# Residue replacements in a minibinder against a TPR-region protein

## The target and its site

The target was a TPR_REGION domain-containing protein from Protostomia. TPR repeats are pairs of packed helices that commonly serve as surfaces for binding other proteins.

Target sequence: MAISCLQESLKLDPTSGKSYYYLGRCFSVFGRAHDAFVAYRHSIDKSESSAETWCSIGVLYQQQQQPMDALQAFVCAIQLDEKLYSAWIDLGLLYEHYFQFRDALQCYRKAAEQKPGKCHACLFFAL

The binder was a minibinder of 63 residues.

Starting sequence: MSKEEKLKIAKEFFKKYQEDGRIKLFYASVFLKKYGFNPEAVLPFSEEGTITYEEYEKIIKEQ

The structures, and every verdict on whether a replacement helped, hurt or changed nothing, came from computation; none was measured, and whether any of these designs really binds is unknown.

The site on the target was largely nonpolar and aromatic. Its helices supplied P67, M68, L71, L94, Y95, Y98 and F101, with the charged residues R102 and D103 at one side, and its loops supplied Q65, F99 and Q100. In the starting model, binder helix 1 placed F13 and Y17 against target M68. Helix 2 supplied F26, Y27, S29, V30 and K33, and helix 3 placed P39, E40 and L43 over target F99. This design was the first parent. Each variant carried one replacement and was compared with the parent of the moment.

## Helix 2 at position 26 and the loop at position 46

The first variant replaced F with I at position 26, in helix 2, a change predicted to worsen binding. In the parent, F26 touched target P67, M68, L71, L94, Y95, Y98 and Q100. I26 kept only L71, Y95, Y98 and Q100. The likely reason is size: isoleucine is smaller than phenylalanine and has no aromatic ring to offer the target's tyrosines. The parent was retained.

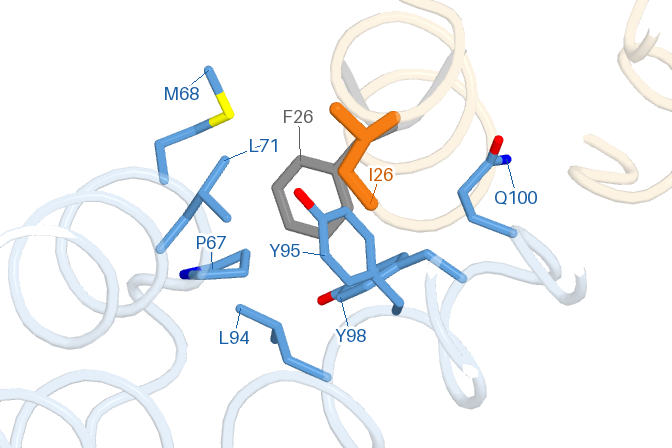
Close-up of F to I at position 26, old side chain gray, new one orange, and target residues P67, M68, L71, L94, Y95, Y98 and Q100 in blue. Here and below, any dashes link polar atoms that lie close in one sampled model; the text goes by what most predictions agree on, which may be fewer bonds.

Applied to the same parent, S to Y at position 46 was predicted to be strongly detrimental to binding the target. S46 lay in the loop after helix 3, where it made only slight contact with target R102. With tyrosine there, the model no longer placed the binder dependably, so no new contacts could be read. A plausible cause is bulk, since tyrosine is far larger than serine. The parent stayed in place.

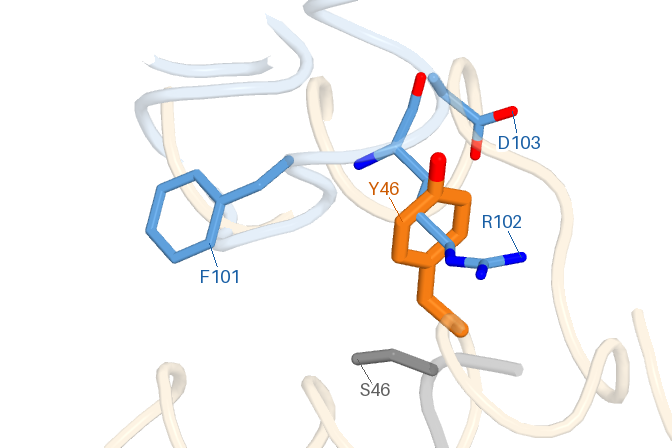
Close-up of S to Y at position 46, the variant laid onto the earlier design's pose, with target residues F101, R102 and D103.

## Helix 3 over F99 and F101

V to Q at position 42, in helix 3, was a severe setback for predicted binding. V42 had only grazed target Q100, and Q42 held no lasting contact with the target. The neighboring binder residue L43 also lost its contacts with target F99 and F101. Exchanging a nonpolar side chain for a polar one probably suited this aromatic patch poorly. The parent was unchanged.

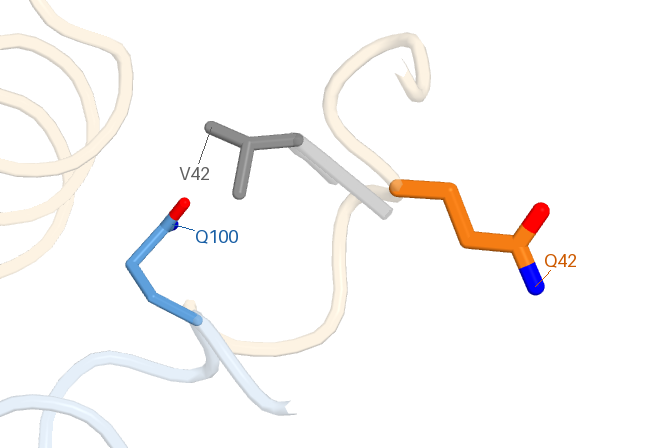
Close-up of V to Q at position 42, with target residue Q100.

Next came L to Y at position 43, one residue along helix 3, and it too was expected to worsen binding. L43 had rested against both target F99 and target F101, whereas Y43 touched F101 alone. An aromatic ring might seem natural beside two phenylalanines, but the larger, more rigid side chain apparently did not keep the F99 contact. The parent was not replaced.

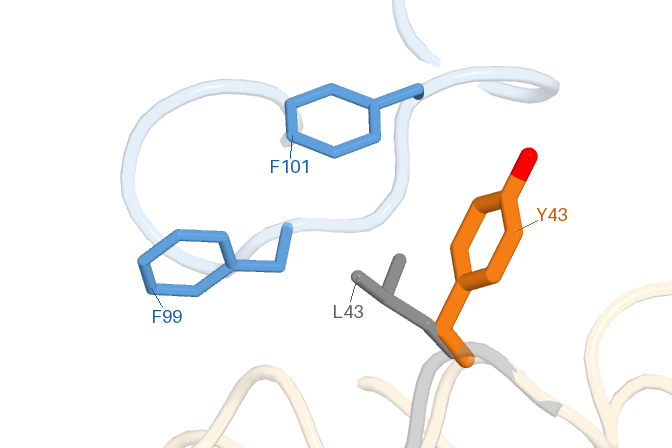
Close-up of L to Y at position 43, with target residues F99 and F101.

## Position 25, the loop near R102, and helix 1

L to Q at position 25, at the start of helix 2, was predicted to be detrimental to binding the target. Both L25 and Q25 made only marginal contact with target Q100, so the direct contacts say little. Elsewhere, binder L43 lost its contact with target F99. The nonpolar character of leucine may matter here beyond what its own contacts show. The parent carried on.

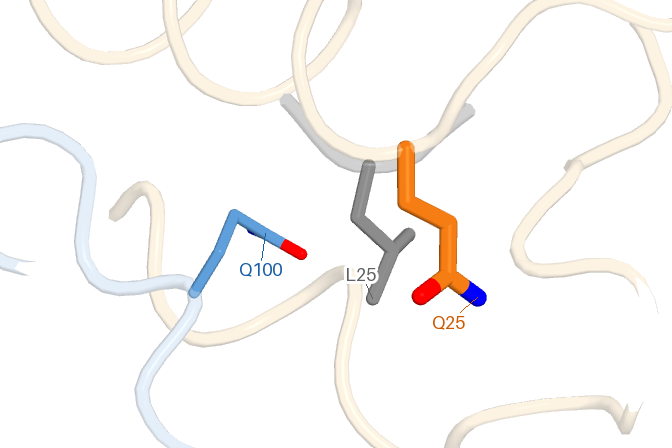
Close-up of L to Q at position 25, with target residue Q100.

E to D at position 47, in the loop after helix 3, was a neutral change for predicted binding. E47 had made slight contact with target R102, while D47 formed a salt bridge with it, and binder K33 gained a hydrogen bond to target H97. Both side chains are acidic, which may be why the exchange made so little difference, although the added contacts brought no visible gain. The parent was kept.

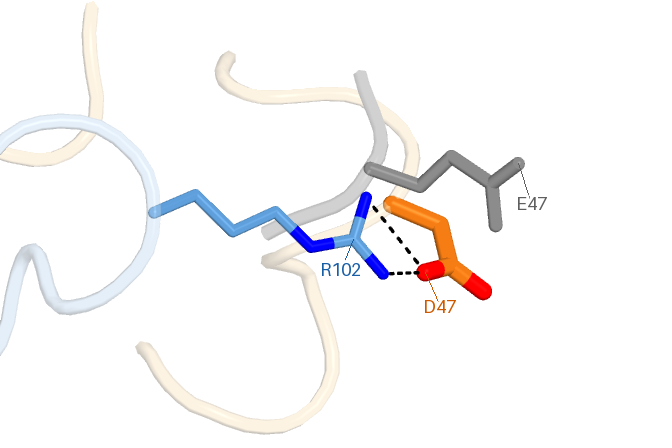
Close-up of E to D at position 47, with target residue R102.

Y to I at position 17, in helix 1, was modelled as worsening binding. Y17 had lain against target M68, and I17 kept no steady contact with the target. Isoleucine is nonpolar but smaller than tyrosine, and probably did not fill the same space beside the methionine. The parent remained as before.

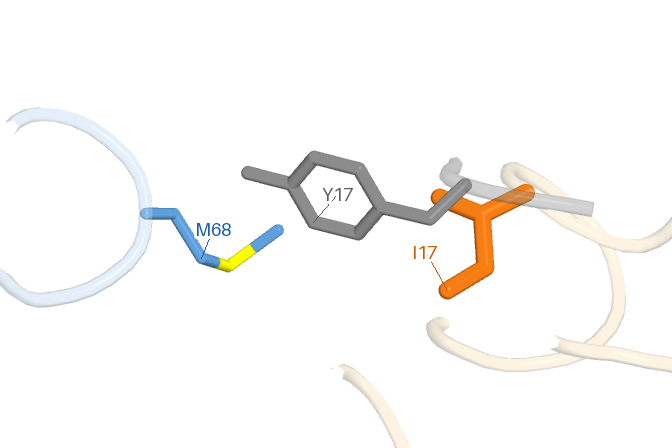
Close-up of Y to I at position 17, with target residue M68.

## Helix 2 beside Q100 and Y98

Position 25 was then tested with E in place of L, a replacement predicted to be highly detrimental to binding the target. L25 had only brushed target Q100, and the variant had no dependable placement from which to read new contacts. Glutamate adds a full negative charge where Q had added only polarity, which may be why the predicted loss was larger. The parent was retained.

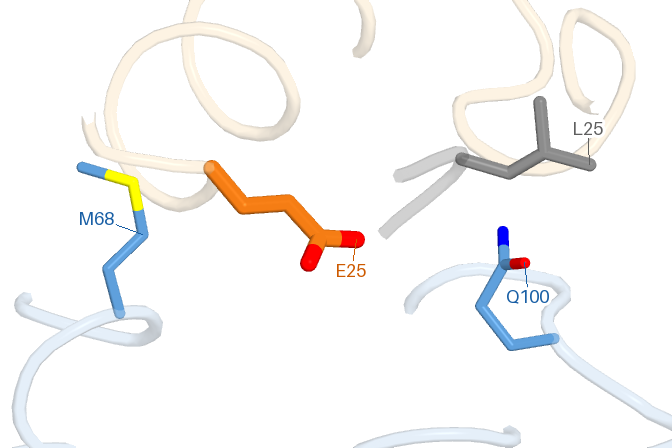
Close-up of L to E at position 25, the variant laid onto the earlier design's pose, with target residues M68 and Q100.

S to A at position 29, in the middle of helix 2, was an improvement for predicted binding. The side chain of S29 had formed a hydrogen bond to the backbone of target Y98 while also resting against that residue. A29 gave up the hydrogen bond and kept the packing, and binder K33 exchanged its packing on target H97 for a hydrogen bond to it. One possible reason is that a small nonpolar side chain suits the face of a tyrosine better than a hydroxyl does, but the contacts alone do not settle it. This variant became the new parent.

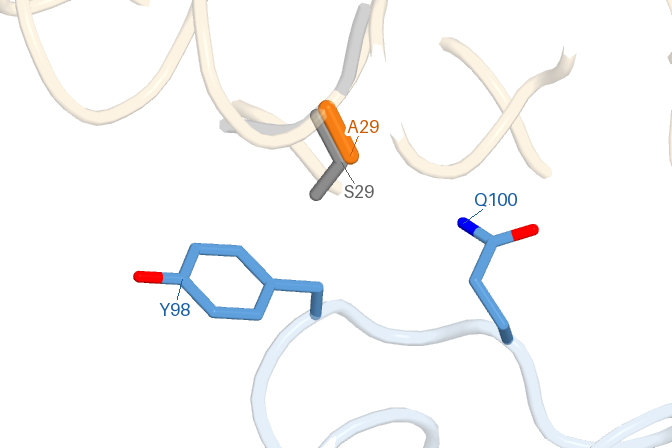
Close-up of S to A at position 29, with target residues Y98 and Q100.

## Helix 3 at position 43 and helix 2 at position 33

With A29 in place, L to K at position 43 was predicted to improve binding. K43 kept the contact with target F99 and lost the one with F101. Larger changes appeared elsewhere: binder K24 packed on target Q100 and formed a salt bridge with target D103, and the backbone of L25 gained a hydrogen bond to Q100, while K33 no longer packed on Y98. The long lysine chain could still cover F99, and the new contacts around K24 may account for the gain. This variant took over as the parent.

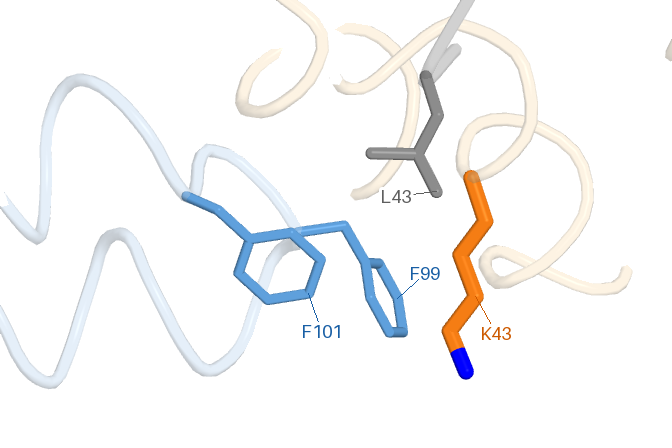
Close-up of L to K at position 43, with target residues F99 and F101.

Applied to the new parent, K to H at position 33, in helix 2, was predicted to be severely detrimental to binding the target. K33 had by then only skimmed target Q65 and Y98, and H33 packed more fully on Y98. Yet K24 lost both its packing on Q100 and its salt bridge with D103, and the backbone hydrogen bond from L25 to Q100 disappeared. The local contact improved, so the loss is better matched by what vanished elsewhere. The parent held.

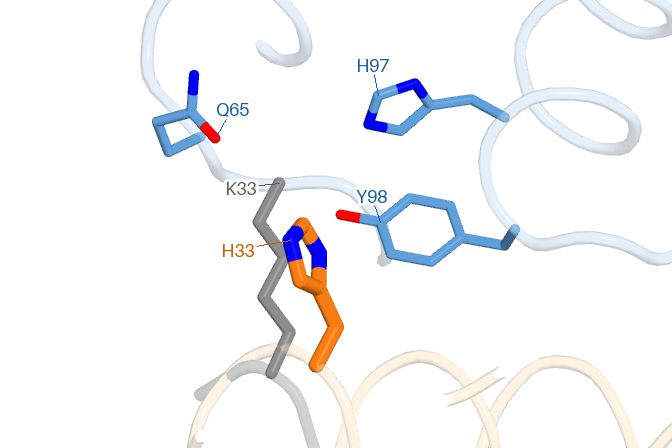
Close-up of K to H at position 33, with target residues Q65, H97 and Y98.

## The loop after helix 3, and position 43 again

S to M at position 46 was a large setback for predicted binding. In this parent S46 packed on target F101, but the methionine variant had no reliable placement. Methionine is nonpolar, as F101 is, so polarity alone seems an unlikely cause; as with tyrosine, the greater size is the simpler suspect. The parent was unaltered.

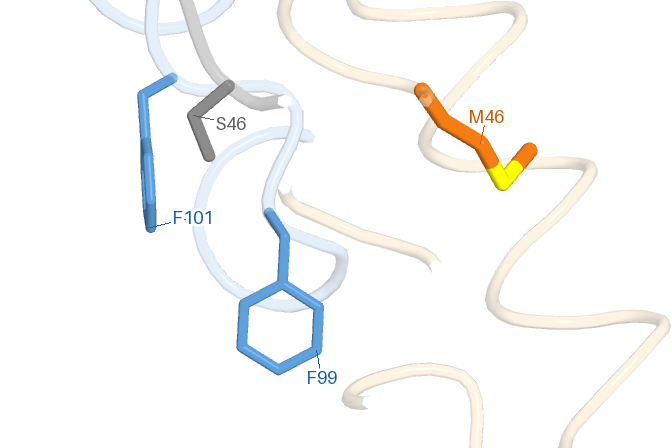
Close-up of S to M at position 46, the variant laid onto the earlier design's pose, with target residues F99 and F101.

G to A at position 49, further along the loop, was expected to worsen binding greatly. The backbone of G49 had formed a hydrogen bond to target Q100, and A49 kept no steady contact with the target. K24 also lost its contacts with Q100 and D103, and V30 lost its packing on M68. Even one added methyl group may have been too much for this close backbone approach. The parent stayed.

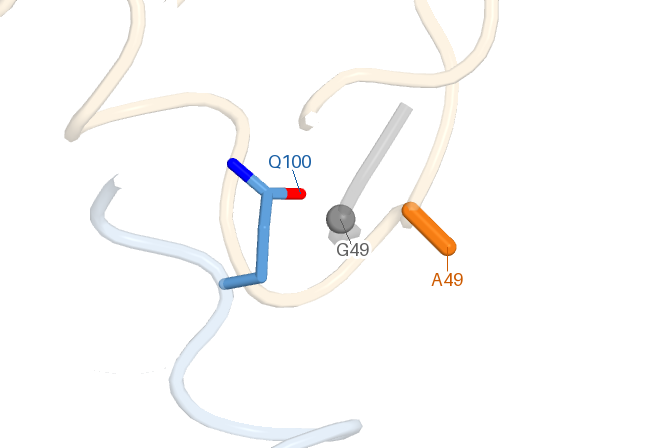
Close-up of G to A at position 49, with target residue Q100.

K to Y at position 43 was predicted to be very detrimental to binding the target. K43 had packed on target F99, while Y43 made only faint contact with F101. Binder K33 gained packing on H97 and Y98, but K24 lost its contacts with Q100 and D103, and L25 its backbone hydrogen bond to Q100. As in the earlier tyrosine variant, the contact with F99 was missing, which suggests that this side chain fits poorly there. The parent was kept.

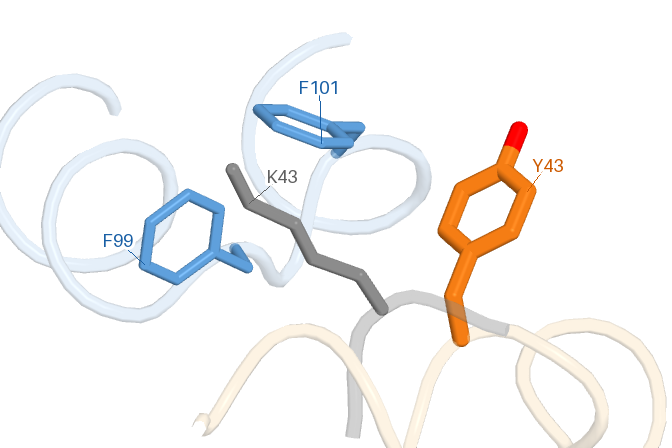
Close-up of K to Y at position 43, with target residues F99 and F101.

## Position 26 again, and the loop near R102

F to D at position 26 was a profound setback for predicted binding. In this parent, F26 packed on target P67, L71, L94, Y95, Y98 and Q100, and its backbone formed a hydrogen bond to Q100. The aspartate variant could not be placed with confidence. A small, charged side chain is an unlikely substitute for an aromatic ring among mostly nonpolar neighbors. The parent was not displaced.

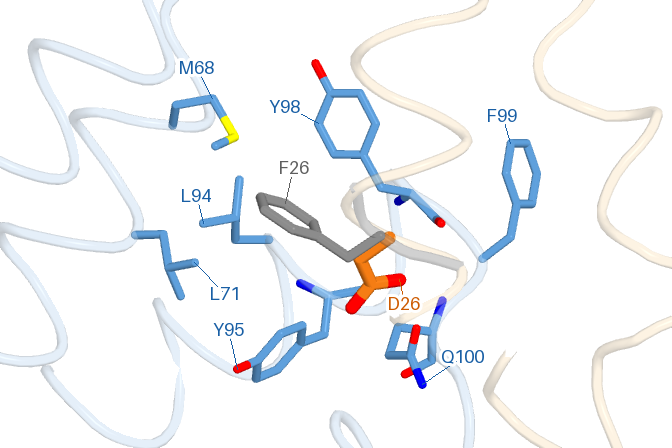
Close-up of F to D at position 26, the variant laid onto the earlier design's pose, with target residues M68, L71, L94, Y95, Y98, F99 and Q100.

E to D at position 47, now tested in the newer parent, was modelled as leaving binding about the same. The backbone of residue 47 formed a hydrogen bond to target R102 both before and after. Because that contact does not come from the side chain, shortening an acidic side chain would be expected to matter little. The parent was retained.

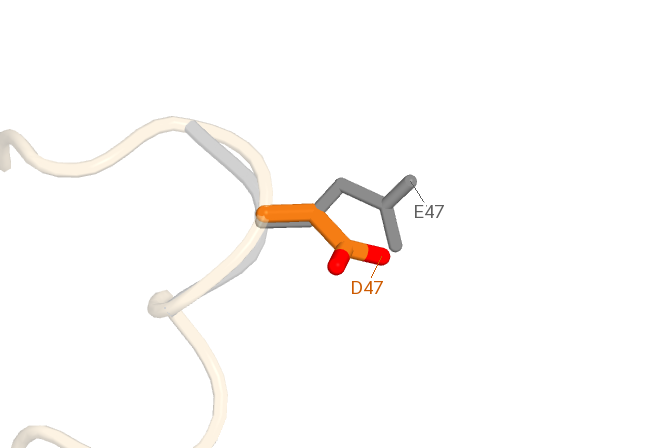
Close-up of E to D at position 47, with no target residue close enough to be drawn.

F to L at position 26 was predicted to be strongly detrimental to binding the target. Leucine shares the nonpolar character of phenylalanine, but the variant had no trustworthy placement, so the fate of the individual contacts is unknown. With I, D and L all predicted to be worse than F, the size and aromaticity of the ring are the likeliest requirements. The parent continued.

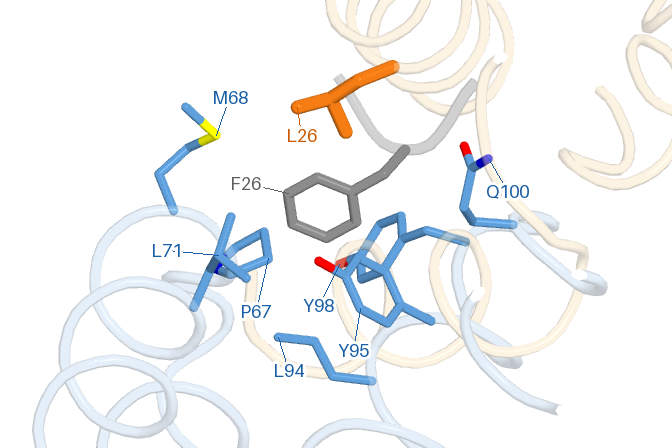
Close-up of F to L at position 26, the variant laid onto the earlier design's pose, with target residues P67, M68, L71, L94, Y95, Y98 and Q100.

## Helix 2 at positions 25 and 33

L to T at position 25 was a setback for predicted binding. T25 kept the backbone hydrogen bond to target Q100 and added side-chain hydrogen bonds to Q100 and to the backbone of F99. Binder S46 and E48 gained hydrogen bonds as well, to the backbone of F99 and to R102. The added contacts do not explain the decline; the loss of leucine's larger nonpolar side chain may. The parent stood.

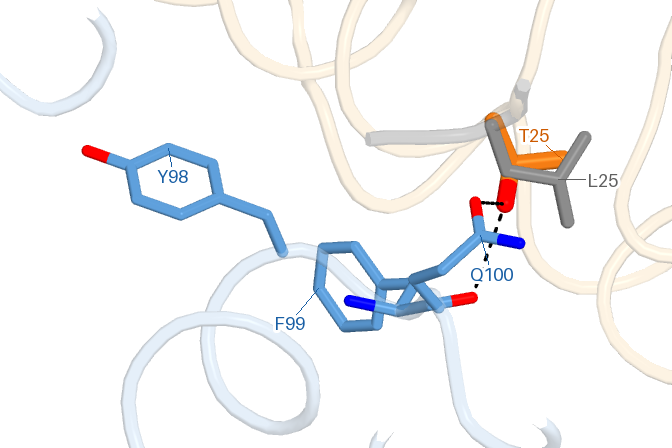
Close-up of L to T at position 25, with target residues Y98, F99 and Q100.

K to R at position 33 was predicted to worsen binding markedly. K33 had made only light contact with target Q65 and Y98, whereas R33 packed on H97 and Y98 and formed hydrogen bonds to H97, including its backbone. Positive charge was preserved and contacts increased, so nothing in the contacts explains the result. The parent was left as it was.

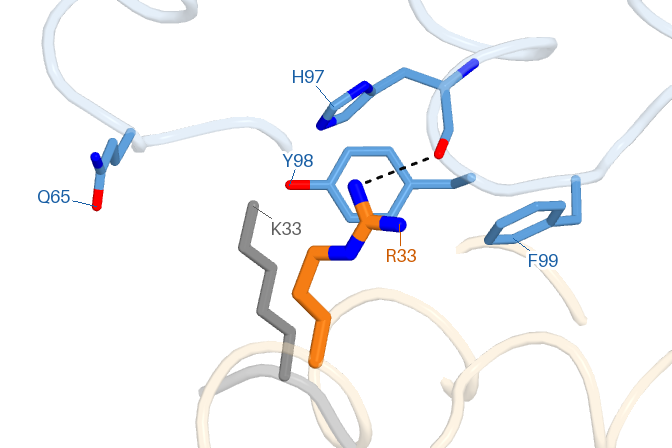
Close-up of K to R at position 33, with target residues Q65, H97, Y98 and F99.

## The final design

The best design overall was the last parent, which carried two replacements, S to A at position 29 and L to K at position 43. It was predicted to bind far better than the starting design, and its modelled interface was a confident one.

Final sequence: MSKEEKLKIAKEFFKKYQEDGRIKLFYAAVFLKKYGFNPEAVKPFSEEGTITYEEYEKIIKEQ

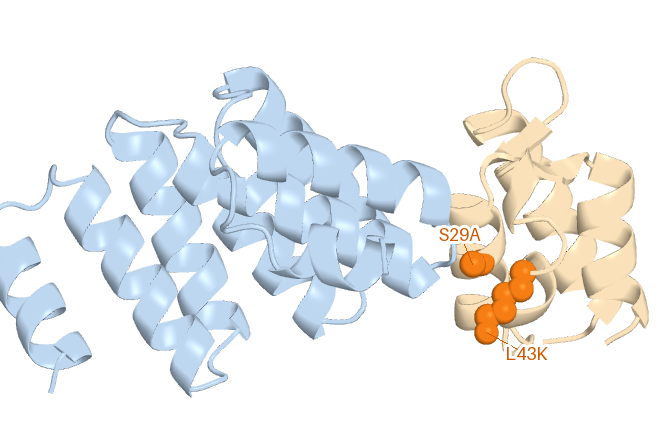
The whole final complex, target pale blue and binder pale orange, with the side chains that differ from the start shown as orange spheres.

## What this target wants from a binder

The predictions favored a large aromatic side chain at the center of helix 2. F26 reached across target P67, L71, L94, Y95, Y98 and Q100, and neither smaller nonpolar residues nor a charged one replaced it. Y17 did a similar job against M68, where isoleucine fell short. Beside Y98, small and nonpolar alanine was favored over serine at position 29, even at the cost of a hydrogen bond.

Position 25 favored leucine over Q, E and T, so polar or charged groups are best avoided there, even when they add hydrogen bonds. V42 likewise favored a nonpolar side chain over glutamine. At position 43, a long, flexible lysine over F99 was favored above leucine, and tyrosine was disfavored in both parents. Part of lysine's advantage may lie in the contacts that K24 made with Q100 and D103 in the same model.

The loop after helix 3 called for small residues: serine at 46 and glycine at 49, where added bulk was predicted to be costly. Position 47 tolerated either acidic residue near R102. Lysine at 33 was favored over histidine and arginine for reasons the contacts do not reveal. More contacts did not reliably mean stronger predicted binding; the predictions favored keeping the aromatic and nonpolar core intact before adding polar contacts at its edge.